Client: My target is a thermostable hemolysin from Alteromonadaceae, possibly just one domain of it. How does the starting minibinder sit?

Target: MLSTIQPVSEQLSRLRVPRKGSTVVPAASLPTLQVVNQQSTKRKTIENHIAKGFNQAYQADITEFMPVLVALGGNNIEAALGIRTGNEKMFVETYFPDSLEQALSDNGIHCPRHRLAEIGNLYSKSSRYTMPLLLLTAMGLFQQHISVLVFTATTRLQRMMEHGGLALHYLTDADETRLGEPKQNWGTYYQTGPKVVAAKVADIIQLTLDNPKLRTGYEQFAPLAPAFSAQLGAQL

Starting design: MKRFGGKKLTDEQIEEIAEIVEERLDKLTSREILDMIDDLSSNPKNPYAARIHRVLFPMLRRHFREGRR

Co-folded model of the target and the binder:
């Protein structure tokens, strides 16, 4: 599966997080959360949202998606992403000259495959939902015993996340030539210089706690977290 | 006997650890909570690890609500 994470720095610069102080937003005012597998009747709507986003960003025609898709917005999708665990071969493993496990070990990360997750297929119509979805996903995966996320990031995204204090672990380049003959039109995607990186989920959560804007934004959506984690457990 | 953090523990030792965590809720840092959750997650089918894991997530949520680190 391609890394489809859009440049997070662009979406972060547009993020509009309502200031809530100590107030918890009632669940009835929050967008609908969906976690779907490949058999769900709601899956095509989420796939179309992602495909539209990639076409707009890269002139790409994406037709392959992660086995589990997550969306905020019900019938009117606002943000979506895809998830795969390391219990099956992950798309980013295609880029590795040796192995994902060796690259993780070279970075001092010793994580069994069932505790790895690949994140991709990220697209949001509005920056309002991008960071809340990412933080809900990190927390939900942590509750489902995932320890390490693996994903592809542009150089711009990598710099922004590291400047923000997140330890990103470089694993390998996302080299288009390792894919062989293209099966999909990627447009300009590989011109962004994507790299495969890892991040520890605990580090993402600690950074969220340490950053008042991220914490407040997460807390706005926190009423969704128990159901989200349960839905992830059922699908993963 | 079950494993916890690489040690074999009796049922009574697991329960004692869970009680200590509950009593010390205000004294754990967010990092300590996160590290304990991550360690316990290495064996999620262990019923005693799952019991302590259930205690730690509400504590983590409290740190988020209160802005504690």
């Amino acid at each position: 599966m391609l890394s489809t994470i859009q440049p997070v720095s662009e979406q972060l610069s547009r993020l509009r997080v309502p200031r809530k102080g100590s107030t918890v937003v009632p669940a009835a005012s929050l967008p609908t959360l969906q976690v779907v597998n490949q058999q769900s009747t709601k899956r095509k709507t989420i796939e179309n949202h992602i495909a539209k986003g990639f076409n707009q960003a890269y002139q790409a025609d994406i037709t392959e998606f992660m086995p589990v898709l997550v969306a905020l917005g019900g019938n009117n999708i606002e943000a979506a992403l895809g998830i795969r665990t390391g219990n099956e071969k992950m798309f980013v493993e295609t880029y590795f000259p040796d192995s994902l496990e060796q690259a993780l070990s070279d970075n001092g990360i010793h994580c069994p495959r069932h505790r790895l997750a690949e994140i991709g297929n990220l697209y949001s119509k509005s920056s309002r939902y991008t960071m809340p979805l990412l933080l809900l996903t990190a927390m939900g995966l942590f509750q489902q015993h995932i320890s390490v996320l693996v994903f592809t990031a542009t150089t711009r995204l990598q710099r922004m996340m590291e400047h923000g204090g997140l330890a990103l672990h470089y694993l390998t380049d996302a080299d288009e030539t390792r894919l062989g003959e293209p099966k999909q039109n990627w447009g300009t995607y590989y011109q962004t210089g994507p790299k495969v990186v890892a991040a520890k989920v605990a580090d993402i959560i600690q950074l969220t706690l340490d950053n008042p804007k991220l914490r407040t934004g997460y807390e706005q959506f926190a009423p969704l977290a128990p159901a989200f984690s349960a839905q992830l457990g059922a699908q993963l | 006997m079950k494993r916890f953090g690489g040690k074999k523990l009796t049922d009574e030792q697991i329960e004692e650890i869970a009680e200590i965590v509950e009593e010390r809720l205000d004294k754990l840092t967010s990092r300590e909570i996160l590290d304990m959750i991550d360690d316990l997650s290495s064996n999620p089918k262990n019923p005693y690890a799952a019991r302590i894991h259930r205690v730690l997530f509400p504590m983590l949520r409290r740190h988020f609500r209160e802005g504690r680190r």

Consultant: Mainly through its second and third helices. Binder residues L34, I37, F57, L60 and F64 cover a largely hydrophobic patch that includes target residues M139, F142 and I205. Around it, the binder's R31 and D38 form salt bridges with the target's D203 and R115, while S30 and S41 hydrogen-bond to Q206 and H145. All structures and outcomes here are computed, not measured.

Client: I'm worried R31→Y/I37→Y might wreck binding. Should I be?

Consultant: Yes, predicted binding is far worse, with no reliable placement on the target. Tyrosine cannot reproduce R31's salt bridge to D203, and may be too bulky where I37 meets F142. Either change could be responsible.

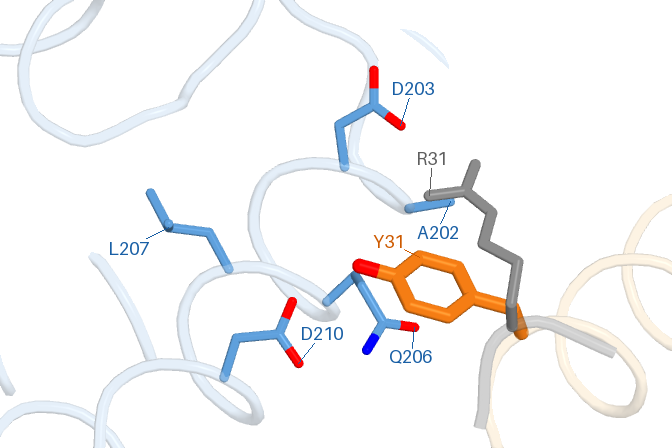
R31→Y overlaid on the earlier pose near D203 and Q206, with the old side chain gray, the new one orange and target residues blue. Dashes in these pictures mark polar contacts in a single prediction; some don't hold up in repeat predictions, and the text doesn't count them.

Client: Does G67→A improve recognition of the target?

Consultant: Yes, predicted recognition improves. Glycine only grazes the target's R215, whereas alanine rests against it and takes over F64's backbone hydrogen bond to it. Alanine may also steady the third helix. The binder shifts, bringing its first helix against the target's V8, Q11 and L15. This becomes the template, the design that further changes build on.

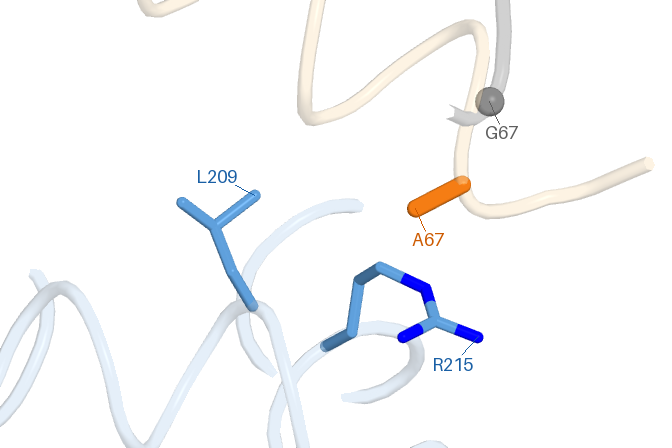
G67→A beside L209 and R215, with the old binder overlaid on the new pose.

Client: If V21→K/F64→Y were built, would it beat the template?

Consultant: Probably not; it is predicted to fall short. Position 64 loses M139 and I205, perhaps because tyrosine's hydroxyl suits that greasy patch poorly. Lysine also gives up V21's faint touch on the target's L12, and the new first-helix contacts disappear, so the blame can't be assigned.

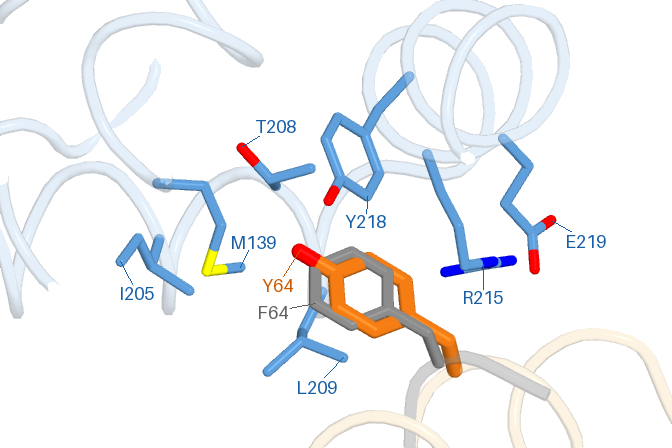
F64→Y among M139, I205, L209 and Y218.

Client: Should I worry about H53→F?

Consultant: No, it seems to leave predicted binding alone. Either ring lies against the target's Q143 and H145. The first-helix contacts go here too, which suggests they matter little.

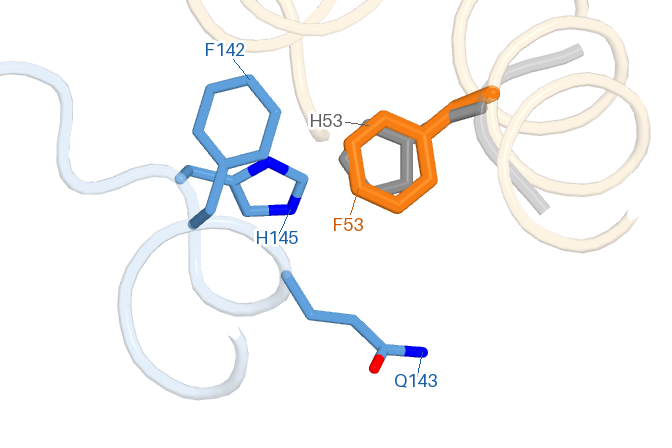
H53→F beside Q143 and H145.

Client: Does K27→R/S42→E improve recognition?

Consultant: No, predicted recognition is about the same. Position 27 stays off the target. S42 only brushes R115, while glutamate forms a salt bridge with it and touches P112, though first-helix contacts are lost. An exposed charge pair may gain little over contact with water.

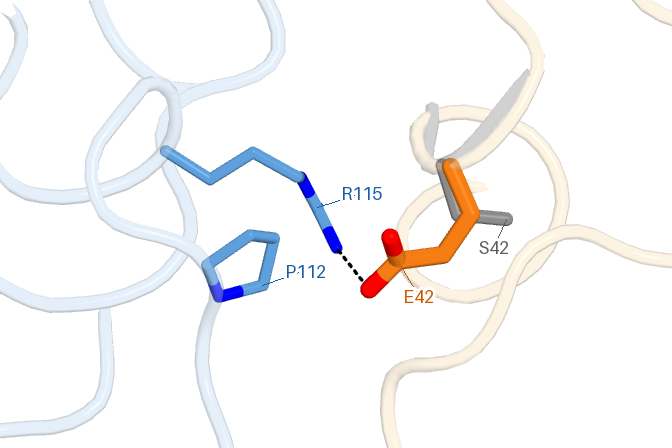
S42→E beside P112 and R115.

Client: Would K27→R alone beat the template?

Consultant: Probably not; they're predicted to be even. The positive charge is kept, and neither side chain engages the target consistently.

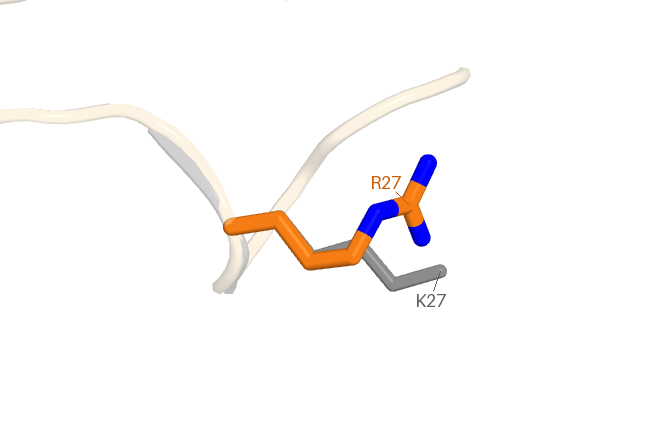
K27→R, with no target residue close enough to draw.

Client: Might P58→I/R65→E damage binding?

Consultant: No, it is predicted to enhance it. Neither new residue holds on to the target, but the binder resettles: its R61 forms a salt bridge with E219, which R65 only skimmed, and its H63 meets L209. Removing proline may regularize the third helix, though the two changes can't be separated. The template now carries both, along with A67.

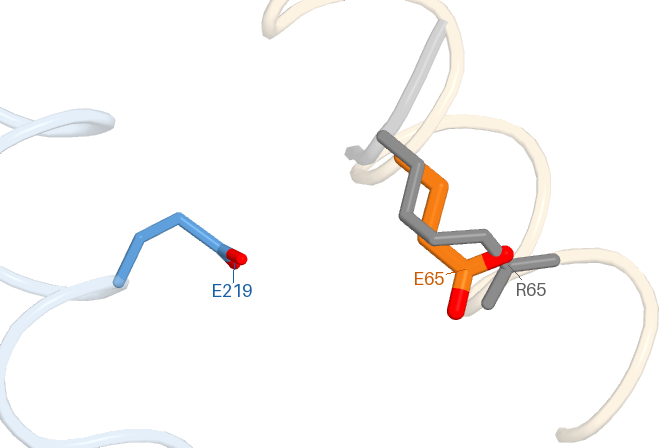
R65→E near E219.

Client: Does L34→Q/R61→K give better recognition?

Consultant: No, predicted recognition is much worse, and no convincing complex emerges. L34 nestles among the target's F142, A202, I205 and Q206, where a polar amide probably fits poorly. Lysine keeps R61's charge and seems the milder change, but neither appears alone.

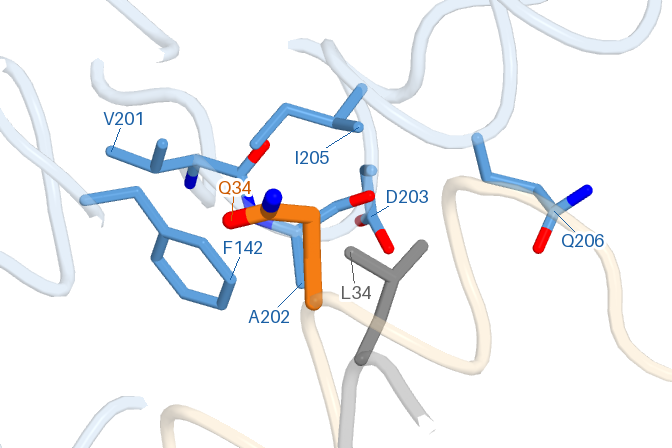
L34→Q overlaid on the earlier pose among F142, A202, I205 and Q206.

Client: Would an S30→Y candidate outdo the template?

Consultant: Probably not; it is expected to bind less well. Tyrosine trades serine's hydrogen bond to Q206 for one to D210 and lies along Q206 and L209. But the binder moves, losing the R61–E219 bridge and H63's contact with L209. The extra bulk may displace the third helix.

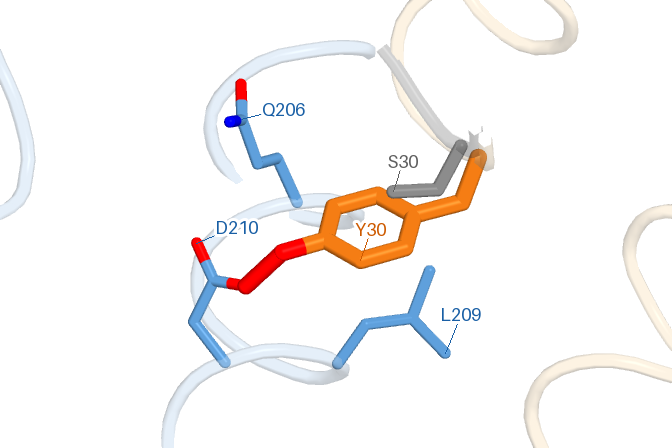
S30→Y beside Q206, L209 and D210.

Client: Is S41→R a risk to binding?

Consultant: Yes, predicted binding drops sharply. Serine hydrogen-bonds to the target's H145, while arginine reaches the backbone of F142 and I146 and presses against R115. The binder shifts, losing the P44–H145 contact and the R61–E219 bridge. The site probably lacks room for so long a side chain.

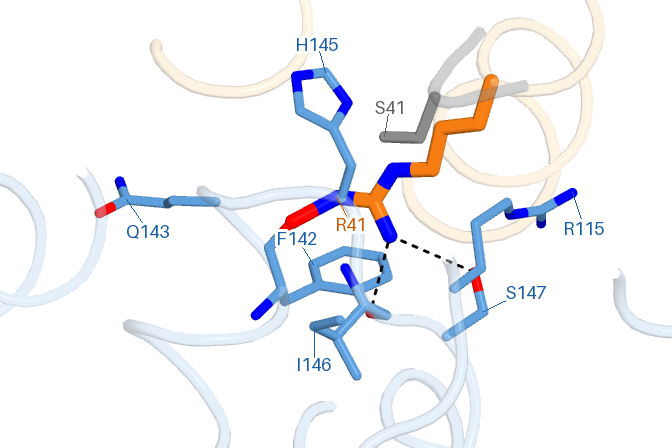
S41→R among R115, F142, H145 and I146.

Client: Does D38→Q/S41→Q improve recognition?

Consultant: No, it is predicted to be far poorer. Q38 lacks aspartate's salt bridge to R115 and hydrogen bond to S147. Q41 bonds to R115 and the F142 backbone instead of H145. Lost charge and added bulk could both contribute.

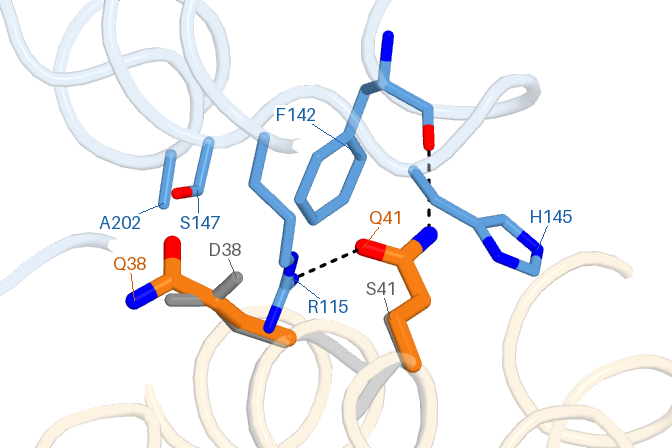
D38→Q/S41→Q near R115, F142, H145 and S147, with the old binder overlaid on the new pose.

Client: If D38→P/H53→K were built, would it beat the template?

Consultant: Probably not; it falls far short in the prediction. Proline keeps the backbone bond to R115 but loses the salt bridge and the bond to S147, and may strain the second helix. Lysine gives up H53's contact with Q143 and hardly reaches H145.

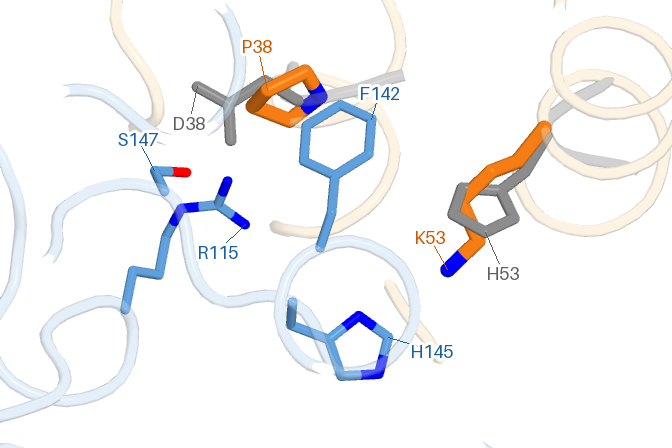
D38→P/H53→K near R115, F142, H145 and S147, with the old binder overlaid on the new pose.

Client: Could G5→E/S41→E wreck binding?

Consultant: Yes, a large loss is predicted. Position 5 merely brushes the target's H110 either way. E41 still hydrogen-bonds to H145 and adds a salt bridge to R115, yet the binder's P44 and H53 both lose H145. Size at 41 is again my suspect, though G5→E may contribute.

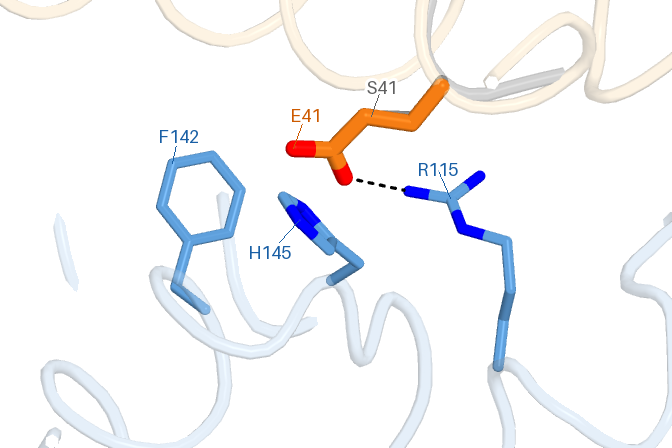
S41→E near R115, F142 and H145, with the old binder overlaid on the new pose.

Client: Does H53→K alone improve recognition?

Consultant: No, predicted recognition holds about level, although lysine leaves Q143 and H145 and the S41–H145 hydrogen bond lapses. Position 53 looks tolerant, which points to D38→P as the main trouble in the earlier pair.

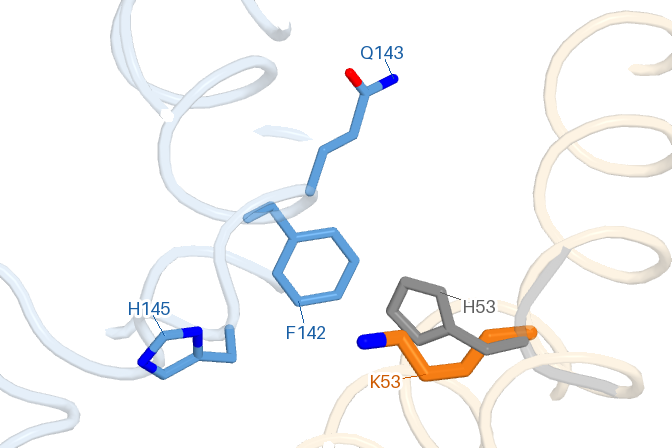
H53→K near F142, Q143 and H145.

Client: Would S41→P come out ahead of the template?

Consultant: Probably not; it is predicted to trail badly. Proline scarcely meets H145, and the D38–R115 and R61–E219 bridges both go, despite new contacts from the binder's L40 and S42. Proline is compact, so distortion of the helix is a likelier cause than bulk.

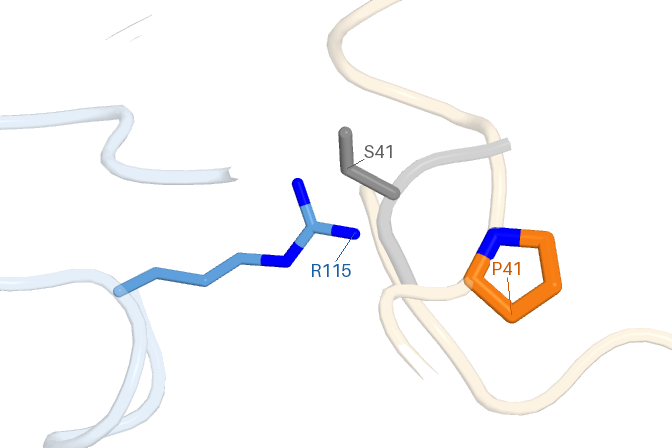
S41→P near R115, with the old binder overlaid on the new pose.

Client: Should D38→K/R68→V worry me?

Consultant: Yes, predicted binding is much worse, with no dependable pose. Lysine puts a positive charge where aspartate paired with the target's R115. R68 only skims V24, R215 and E219, so I suspect the charge reversal, though it isn't isolated.

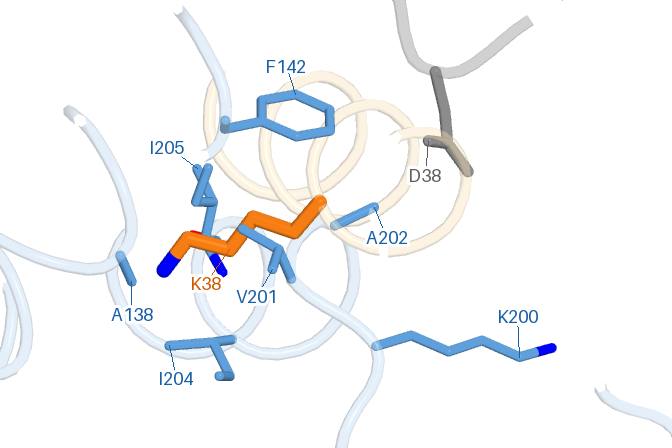
D38→K overlaid on the earlier pose near F142, K200 and A202.

Client: Which design is best overall?

Consultant: The template carrying P58→I/R65→E/G67→A. It is predicted to bind far better than the start, with a confidently modelled interface.

Final design: MKRFGGKKLTDEQIEEIAEIVEERLDKLTSREILDMIDDLSSNPKNPYAARIHRVLFIMLRRHFEEARR

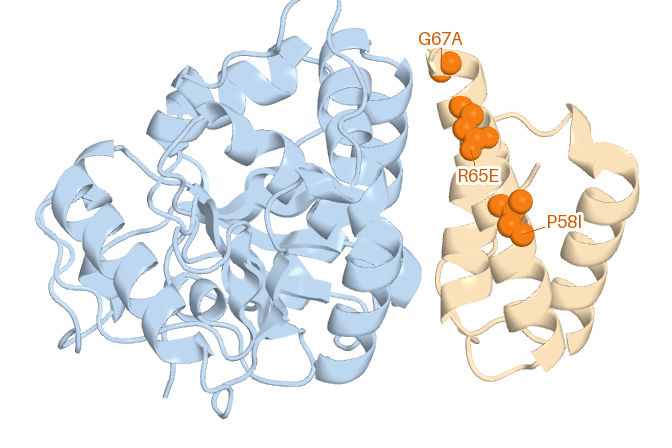
The final complex, with the target pale blue, the binder pale orange and side chains that differ from the start as orange spheres.

Client: So what does this target want from a binder?

Consultant: The predictions favor hydrophobic binder residues at 34, 37, 57, 60 and 64, covering the target's M139, F142 and I205. Around them, they favor aspartate at 38 facing R115, small serines at 30 and 41, and arginines at 31 and 61 facing D203 and E219. Several of these preferences rest on paired changes or contacts alone. The third helix does best with alanine at 67 against R215 and with I58 and E65 together, while 27, 42 and 53 tolerate the substitutions tried.

The predictions argue against bulk at 30 or 41, proline in the second helix, losing the negative charge at 38 and, more tentatively, polar groups at 34 or 64. Added contacts tend not to help when they cost the binder its existing fit.